Scientist: How does a nanobody grip a site where greasy side chains sit beside acidic ones? It has to cover the first kind without stranding the second away from water. Our target is a DUF1857 family protein from Pseudomonadota.

Target: MKKRTAIPVNPEGEPRLTRAQAWKGLELKARDACLFLVPGLCTRCEVVEESATHLVREATIRGYDLREIVTLEPESKVAFFQAAGPRKGVTVNELFEDEEGALQLCFYSMPCAT

Starting nanobody: EVQLLESGGGLVQAGDSLRLSCAASGRSLSNYNVGWFRQAPGKEREFVAAIDALSGSTYYADSVKGRFTISRDNAKNTVYLQMNSLKPEDTAIYYCAATPPLFGFSLRDQDDYTYWGQGTQVTVSS

The predicted pose of the binder on its target:
């Protein structure tokens, strides 16, 4: 098991997002990292290739030029692999429902088999 | 980044209506959560209203429910606060704020908003 962190999508007293609406948020993040990062931390993020199941994006984050292959499983998970950049392995953002049926967002990493 | 500019404030009588505008430049507000906050003299800034970017749902402080309406016009890159049945207690500087639709954060918590306007004064006399 890789290290995981989970947060509630719908914390108490907040808007009640459906899984589809939460997925729209993950799609925005997959397409434009700069939208979600501290101003100035990300200076460029462009989708340069796209298909039904993945996209390739190029970004400049903390001064590093990155090329990431992003795999999309609708309403379930987004996986990020840096084809060019300093990070090894795969980072995953995954939507799931806990035992009470409450929607959660989990972040975790997996090493590459290379 | 996004720059926010509020307008539409002024001096009105109790019972009047007023519409505030929050115009954005730099980036489109269509993908941002937008909130209105206000600060009365000698008081802490408090939540007024918000609109969620992902769901379109609107949220209001109890003190303004039924009187205030937040709305979004993406074509004008502007968010509005329609304030009806104004009371002297509504006197404050009104601030517009925006933040990306992050999970685990509160639309009601001013510390979770990234971008802020300079504010517009609303004064309601009795």
């Amino acid at each position: 098991m890789k290290k995981r962190t989970a947060i509630p999508v719908n914390p108490e007293g907040e808007p009640r997002l459906t899984r589809a609406q939460a997925w729209k948020g993950l799609e925005l993040k997959a397409r434009d990292a700069c939208l979600f990062l501290v101003p100035g931390l990300c200076t460029r993020c462009e989708v340069v290739e796209e298909s039904a199941t993945h996209l390739v994006r190029e970004a400049t984050i903390r001064g590093y030029d990155l090329r990431e292959i992003v795999t999309l499983e609708p309403e379930s998970k987004v996986a990020f692999f840096q084809a060019a950049g300093p990070r090894k392995g795969v980072t995953v953002n995954e939507l799931f429902e806990d035992e009470e049926g409450a929607l959660q967002l989990c972040f975790y990493s997996m090493p590459c088999a290379t | 980044e996004v720059q926010l500019l509020e307008s539409g404030g002024g001096l009105v009588q109790a019972g009047d209506s007023l519409r505030l505008s929050c115009a954005a430049s730099g980036r489109s507000l269509s993908n941002y959560n937008v909130g209105w906050f206000r600060q009365a003299p000698g008081k802490e800034r408090e939540f007024v209203a918000a609109i969620d970017a992902l769901s379109g749902s609107t949220y209001y402080a109890d003190s303004v429910k039924g009187r205030f309406t937040i709305s979004r016009d993406n074509a004008k890159n502007t968010v509005y606060l329609q304030m009806n049945s104004l009371k002297p207690e509504d006197t404050a500087i009104y601030y517009c704020a925006a933040t990306p639709p992050l999970f685990g954060f509160s639309l009601r918590d001013q510390d979770d908003y990234t971008y802020w306007g300079q504010g517009t004064q609303v004064t309601v006399s009795s």

Colleague: Everything here, structures and outcomes alike, is computed rather than measured. Numbering runs sequentially along each chain, not by an antibody scheme. Initially, the binder's CDR1 lies against target Leu28, Asp32 and Leu35, and CDR2 against Pro15, Leu17 and the helix bearing Lys24. CDR3 stretches from target Glu14 to Phe36 and Pro39. Each step alters the working design, the best binder so far.

Scientist: Are tyrosine 59 to glycine and leucine 102 to proline likely to make the binder stickier?

Colleague: No, likely less sticky. In CDR2, Tyr59 rests on target Pro15, while glycine has no lasting contact. In CDR3, Leu102 lies against target Phe36, while proline only grazes Arg16. Binder Phe103 gains target Gly25, but losing nonpolar packing at either changed position could outweigh that.

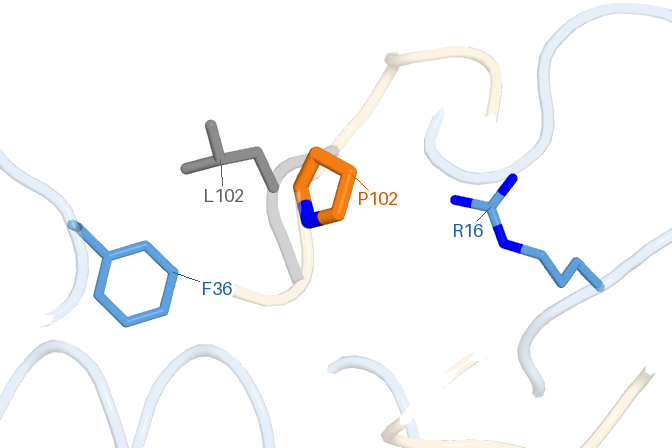
Leucine 102 to proline near target Arg16 and Phe36, with the old side chain gray, the new one orange and target residues blue. Each close-up shows one of several predicted models, with close polar atoms joined by dashes; the discussion ignores those that don't recur across predictions.

Scientist: What is the verdict on aspartate 52 to lysine with leucine 107 to aspartate?

Colleague: Unfavourable; predicted binding goes down. CDR2's Asp52 only brushes target Pro15 and Leu17, and lysine holds no contact. CDR3's Leu107 packs against target Pro15 and hydrogen-bonds through its backbone to Glu14; aspartate does neither. An acid near that glutamate may be repelled, though the lysine could share the blame.

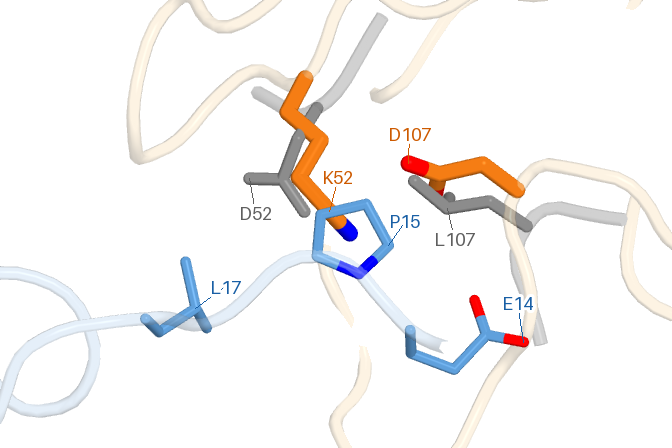
Leucine 107 to aspartate and aspartate 52 to lysine, with target Glu14, Pro15 and Leu17.

Scientist: Compared with the working design, does serine 106 to glycine improve predicted binding?

Colleague: No, it is on a par. This CDR3 serine hydrogen-bonds to target Glu14, which glycine hardly reaches. The bond seems dispensable, perhaps because water can serve the glutamate equally well. We keep the starting sequence.

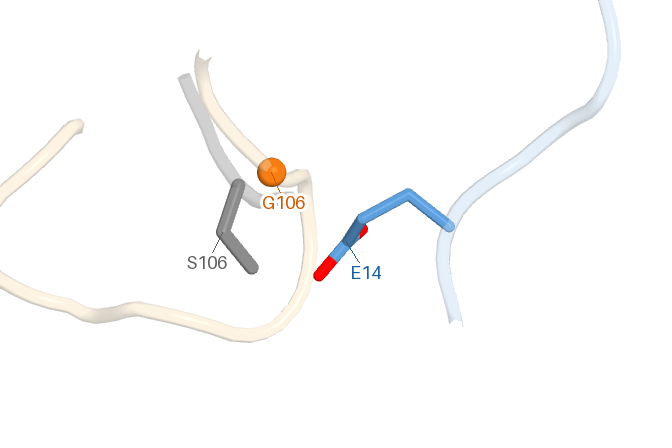
Serine 106 to glycine beside target Glu14.

Scientist: Rate serine 106 to arginine: helps, hurts or neutral?

Colleague: It helps, by prediction, and enters the working design. The hydrogen bond to target Glu14 gives way to packing on Pro11, and binder Leu102 picks up target Leu105. Arginine's long chain may supply reach that serine and glycine lack. Its charge could also suit this acidic loop, although no salt bridge appears.

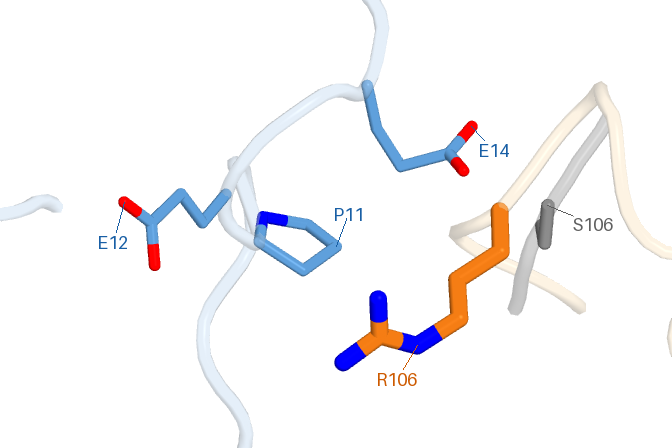
Serine 106 to arginine, with target Pro11, Glu12 and Glu14.

Scientist: Is aspartate 52 to asparagine, with tyrosine 113 to leucine, harmful or helpful to the complex?

Colleague: Helpful in the model, so both carry forward. Position 52 stays at the fringe, skimming target Pro15 and Leu17. In CDR3, Tyr113 has no stable contact, whereas leucine settles against target Leu37 and Val38, a natural nonpolar match. The binder also shifts: its Ser57 meets target Pro15, its Tyr59 hydrogen-bonds to Glu14, and its Phe105 leaves Ile7, Val9 and Pro11. With so much moving, neither change earns sole credit.

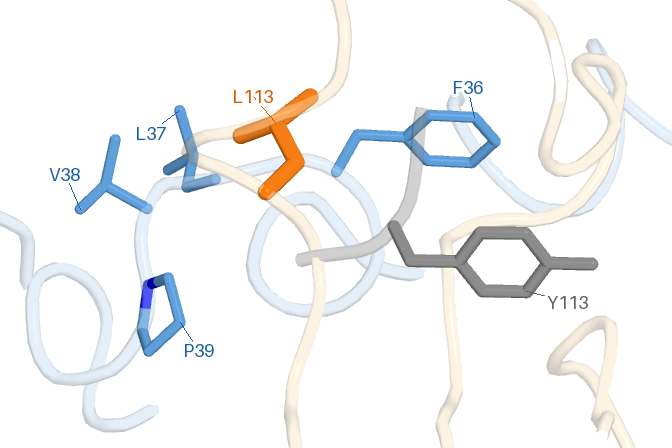
Tyrosine 113 to leucine, the old binder laid onto the new pose, with target Phe36, Leu37, Val38 and Pro39.

Scientist: Do proline 101 to leucine and leucine 102 to phenylalanine improve binding?

Colleague: No, they make predicted binding far worse, and the binder can no longer be placed reliably. In the working design, CDR3's Pro101 covers target Leu35 and Phe36, while Leu102 nestles among Ala22, Gly25, Leu26 and Phe36. Losing proline's stiffness or crowding that recess with a ring could explain it, but there are no trustworthy new contacts to check.

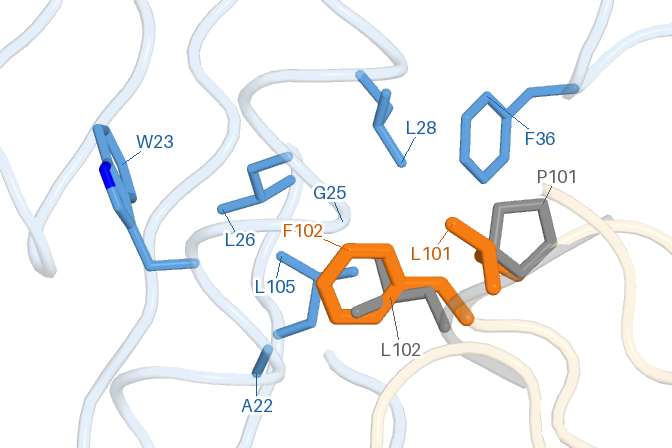
Leucine 102 to phenylalanine and proline 101 to leucine, with target residues including Ala22, Gly25, Leu26 and Phe36.

Scientist: Would aspartate 112 to isoleucine and leucine 113 to tyrosine make it stickier?

Colleague: No, likely less sticky. Asp112 only skirts target Val38 and Pro39, Leu113 packs against Leu37 and Val38, and neither replacement holds a contact. The pose moves, bringing binder Phe103 onto target Val9, Leu17 and Ala22, but pulling binder Leu54 off Gln21 and Leu102 off Ala22 and Leu26. This end of CDR3 may help seat the rest.

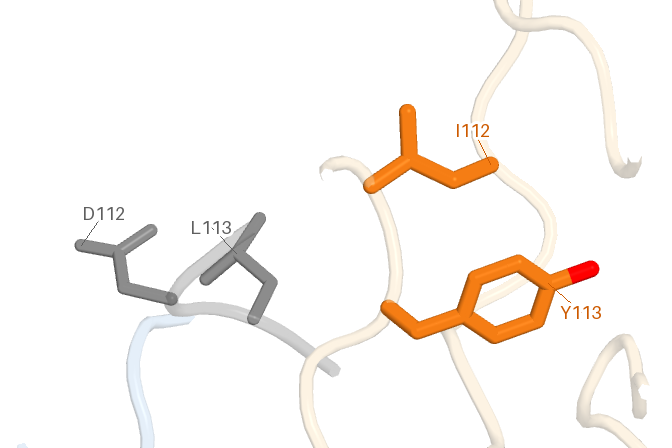
Leucine 113 to tyrosine and aspartate 112 to isoleucine, the old binder laid onto the new pose, with no target residue close enough to draw.

Scientist: What verdict would you give arginine 27 to isoleucine?

Colleague: Unfavourable; predicted binding drops sharply. This CDR1 arginine forms a salt bridge with target Asp32, and isoleucine, short and uncharged, finds no steady partner. Binder Asn31 also loses target Leu28, and Ser57 loses Pro15. Since this is a lone change, it suggests the charge pair anchors more than its own corner.

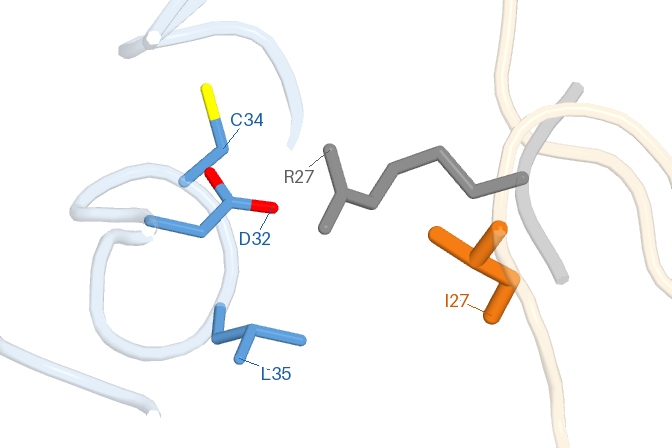
Arginine 27 to isoleucine, with target Asp32, Cys34 and Leu35.

Scientist: Does the version with arginine 106 to serine and leucine 107 to tryptophan bind better than the working design?

Colleague: No, modelled binding is about level, so neither is kept. In the current pose, Arg106 lies along target Gly13 and Glu14, hydrogen-bonding to the Gly13 backbone and, through its own backbone, to Glu14. Serine loses Gly13 but adds a bond to Glu14, while binder Tyr59 loses one. Position 107 trades target Pro11 for Ile7, so tryptophan's broad ring may offset the missing arginine.

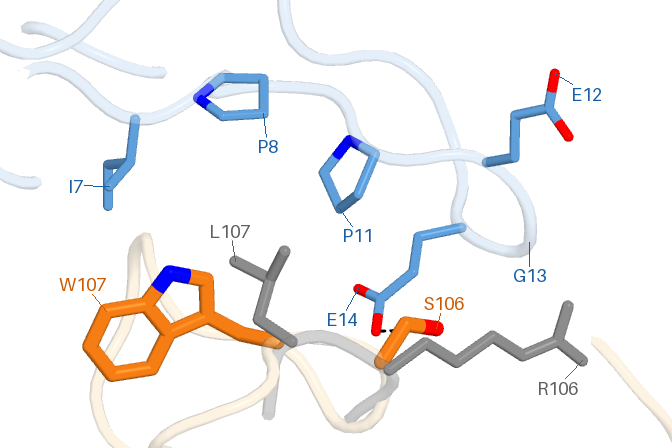
Arginine 106 to serine and leucine 107 to tryptophan, with target residues including Ile7, Pro11, Gly13 and Glu14.

Scientist: How do you rate leucine 54 to phenylalanine with leucine 113 to serine?

Colleague: They hurt badly in the prediction, which yields no dependable pose. CDR2's Leu54 normally fits against target Leu17, Gln21, Lys24 and Gly25, where a rigid ring may be too bulky. Serine at 113 offers little nonpolar surface for target Leu37 and Val38. Either could be responsible.

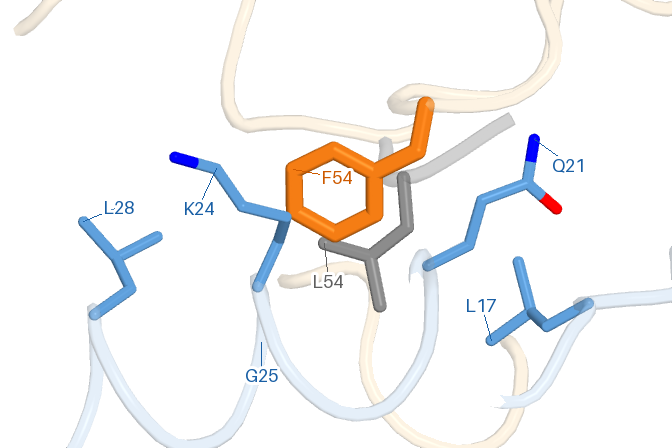
Leucine 54 to phenylalanine, with target Leu17, Gln21, Lys24, Gly25 and Leu28.

Scientist: Are arginine 27 to leucine and phenylalanine 105 to tyrosine harmful or helpful?

Colleague: Predicted to be very harmful. Leucine forfeits the salt bridge to target Asp32, and CDR3's position 105 goes from a backbone hydrogen bond with Glu14 to a glancing touch. Binder Arg106 gains a salt bridge to target Glu14, but Tyr59 lets go of that residue and Asn31 leaves Leu28. The result echoes isoleucine at 27, so the tyrosine's share is unclear.

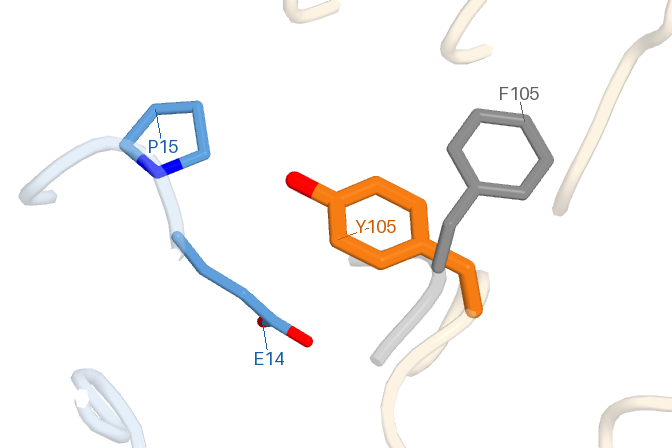
Phenylalanine 105 to tyrosine beside target Glu14 and Pro15.

Scientist: Does proline 100 to alanine, with phenylalanine 103 to glycine, improve binding?

Colleague: No, computed binding is much worse. Alanine still meets target Phe36, as proline does. Glycine, however, gives up Phe103's packing on target Ile7, and binder Arg106 loses its bond to the Gly13 backbone. Removing the ring probably leaves nonpolar surface uncovered, and both changes could loosen CDR3.

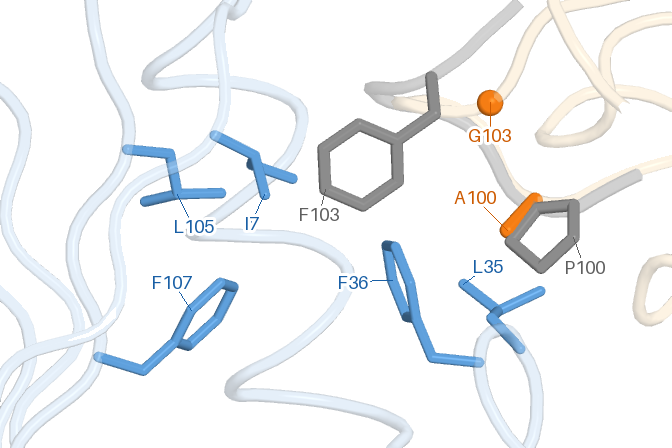
Proline 100 to alanine and phenylalanine 103 to glycine, with target Ile7, Leu35, Phe36, Leu105 and Phe107.

Scientist: Are glycine 104 to asparagine and arginine 106 to histidine likely to make it stickier?

Colleague: No, likely less sticky. Gly104 scarcely meets target Glu14, whereas asparagine packs against it and forms a hydrogen bond. Histidine also bonds to Glu14 but loses arginine's hold on Gly13. Meanwhile, binder Tyr59 loses its packing on that glutamate and Phe105 its backbone bond, so the new partners may simply displace the old.

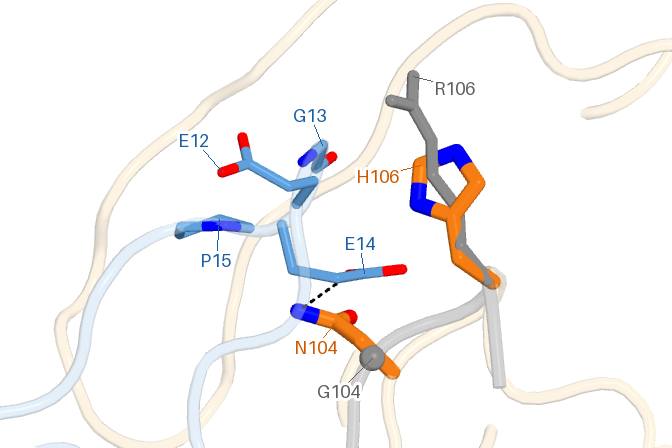
Arginine 106 to histidine and glycine 104 to asparagine, with target Glu12, Gly13, Glu14 and Pro15.

Scientist: Your verdict on arginine 27 to leucine with arginine 106 to serine?

Colleague: Unfavourable; predicted binding falls steeply. The bridge to target Asp32 disappears, and binder Asn31 comes away from Leu28 and Leu35. Ser106 keeps the backbone bond to target Glu14 and touches Pro11, but loses Gly13. Position 27 is the stronger suspect, given that replacing it alone is so costly in the model.

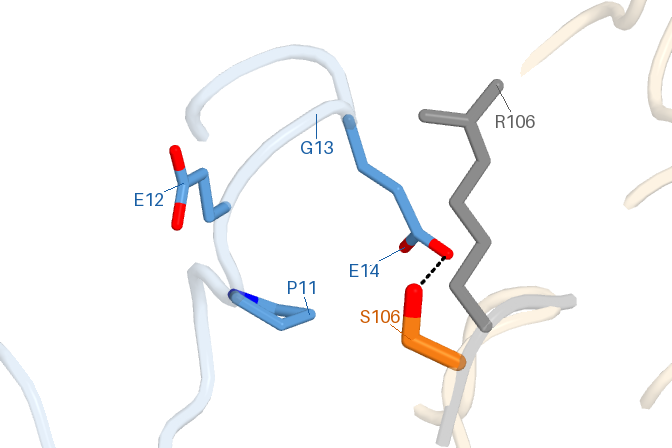
Arginine 106 to serine, with target Pro11, Glu12, Gly13 and Glu14.

Scientist: Against the working design, do arginine 106 to serine and leucine 113 to tyrosine improve binding?

Colleague: No, predicted binding declines greatly. Serine has only a hydrogen bond to target Glu14, and tyrosine abandons Leu37 and Val38. The binder shifts, its Glu1 meeting target Pro39 while its Ser57, Leu102 and Phe103 lose Pro15, Ala22 and Ile7 respectively. Both changes undo parts of earlier gains, and tyrosine at 113 again finds no partner.

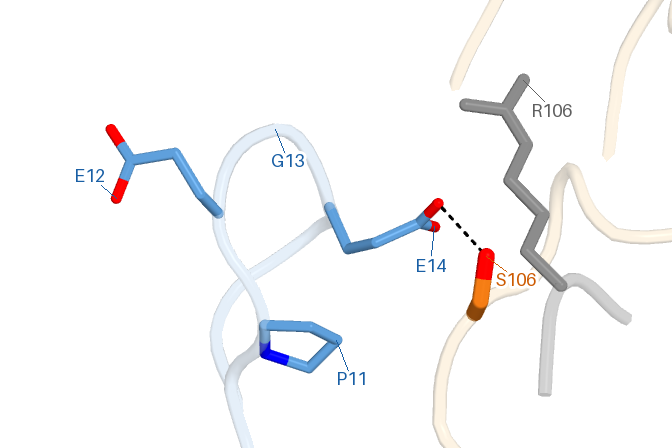
Arginine 106 to serine, shown with target Pro11, Glu12, Gly13 and Glu14.

Scientist: Rate threonine 99 to arginine with aspartate 112 to tyrosine.

Colleague: They help, according to the prediction, and both are kept. Position 99, in CDR3, has no persistent target contact as either residue. Asp112 only brushes target Val38 and Pro39, whereas tyrosine packs against Val38. A ring plausibly suits that nonpolar patch better than a charge, though isoleucine found no contact there when paired with Tyr113. An indirect contribution from the arginine remains possible.

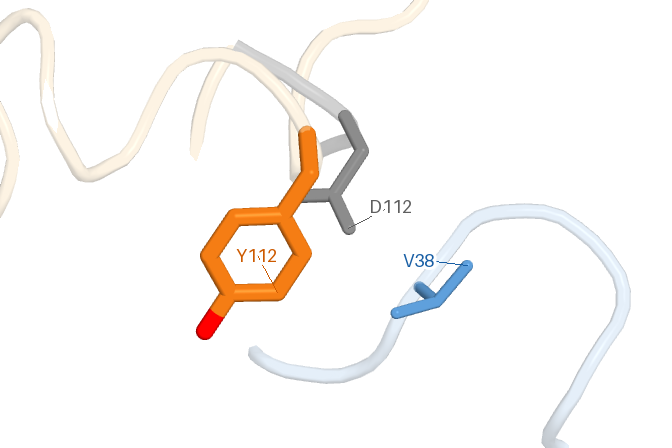
Aspartate 112 to tyrosine beside target Val38.

Scientist: Which design comes out best overall?

Colleague: That one, with a confidently modelled interface and far better predicted binding than the start. It carries Asn52, Arg99, Arg106, Tyr112 and Leu113.

Final nanobody: EVQLLESGGGLVQAGDSLRLSCAASGRSLSNYNVGWFRQAPGKEREFVAAINALSGSTYYADSVKGRFTISRDNAKNTVYLQMNSLKPEDTAIYYCAARPPLFGFRLRDQDYLTYWGQGTQVTVSS

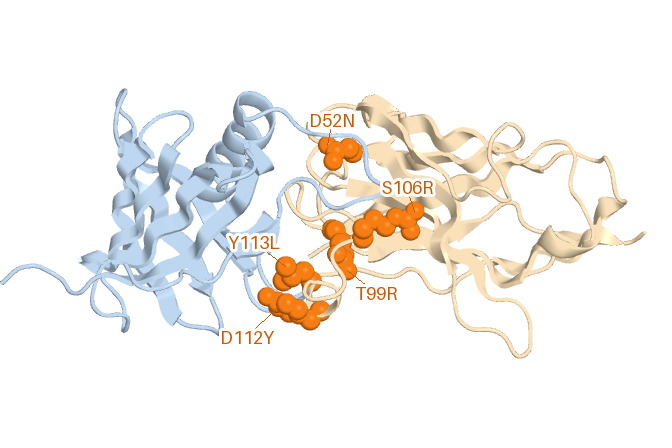
The whole final complex, target pale blue and binder pale orange, with side chains that differ from the start as orange spheres.

Scientist: So what does this target want from a binder?

Colleague: The predictions favour a nonpolar centre with well-placed polar contacts around it. The clearest requirement is binder Arg27, paired with target Asp32. In the centre, binder Pro100, Pro101, Leu102 and Phe103 gather around target Phe36, with Phe103 also reaching Leu105 and Phe107, while binder Leu54 fits against the helix. Along the target's Pro11 to Pro15 loop, the models favour arginine at binder position 106, a large nonpolar residue at 107 and tyrosine at 59. Near target Val38, they favour binder Tyr112 and Leu113.

Avoid swapping Arg27 for a greasy residue. The other warnings come from paired changes and are less certain: bulkier rings at 54 or 102, losing the central prolines or Phe103, an acid at 107, and tyrosine or serine at 113. Extra hydrogen bonds to target Glu14 do not in themselves bring a predicted gain.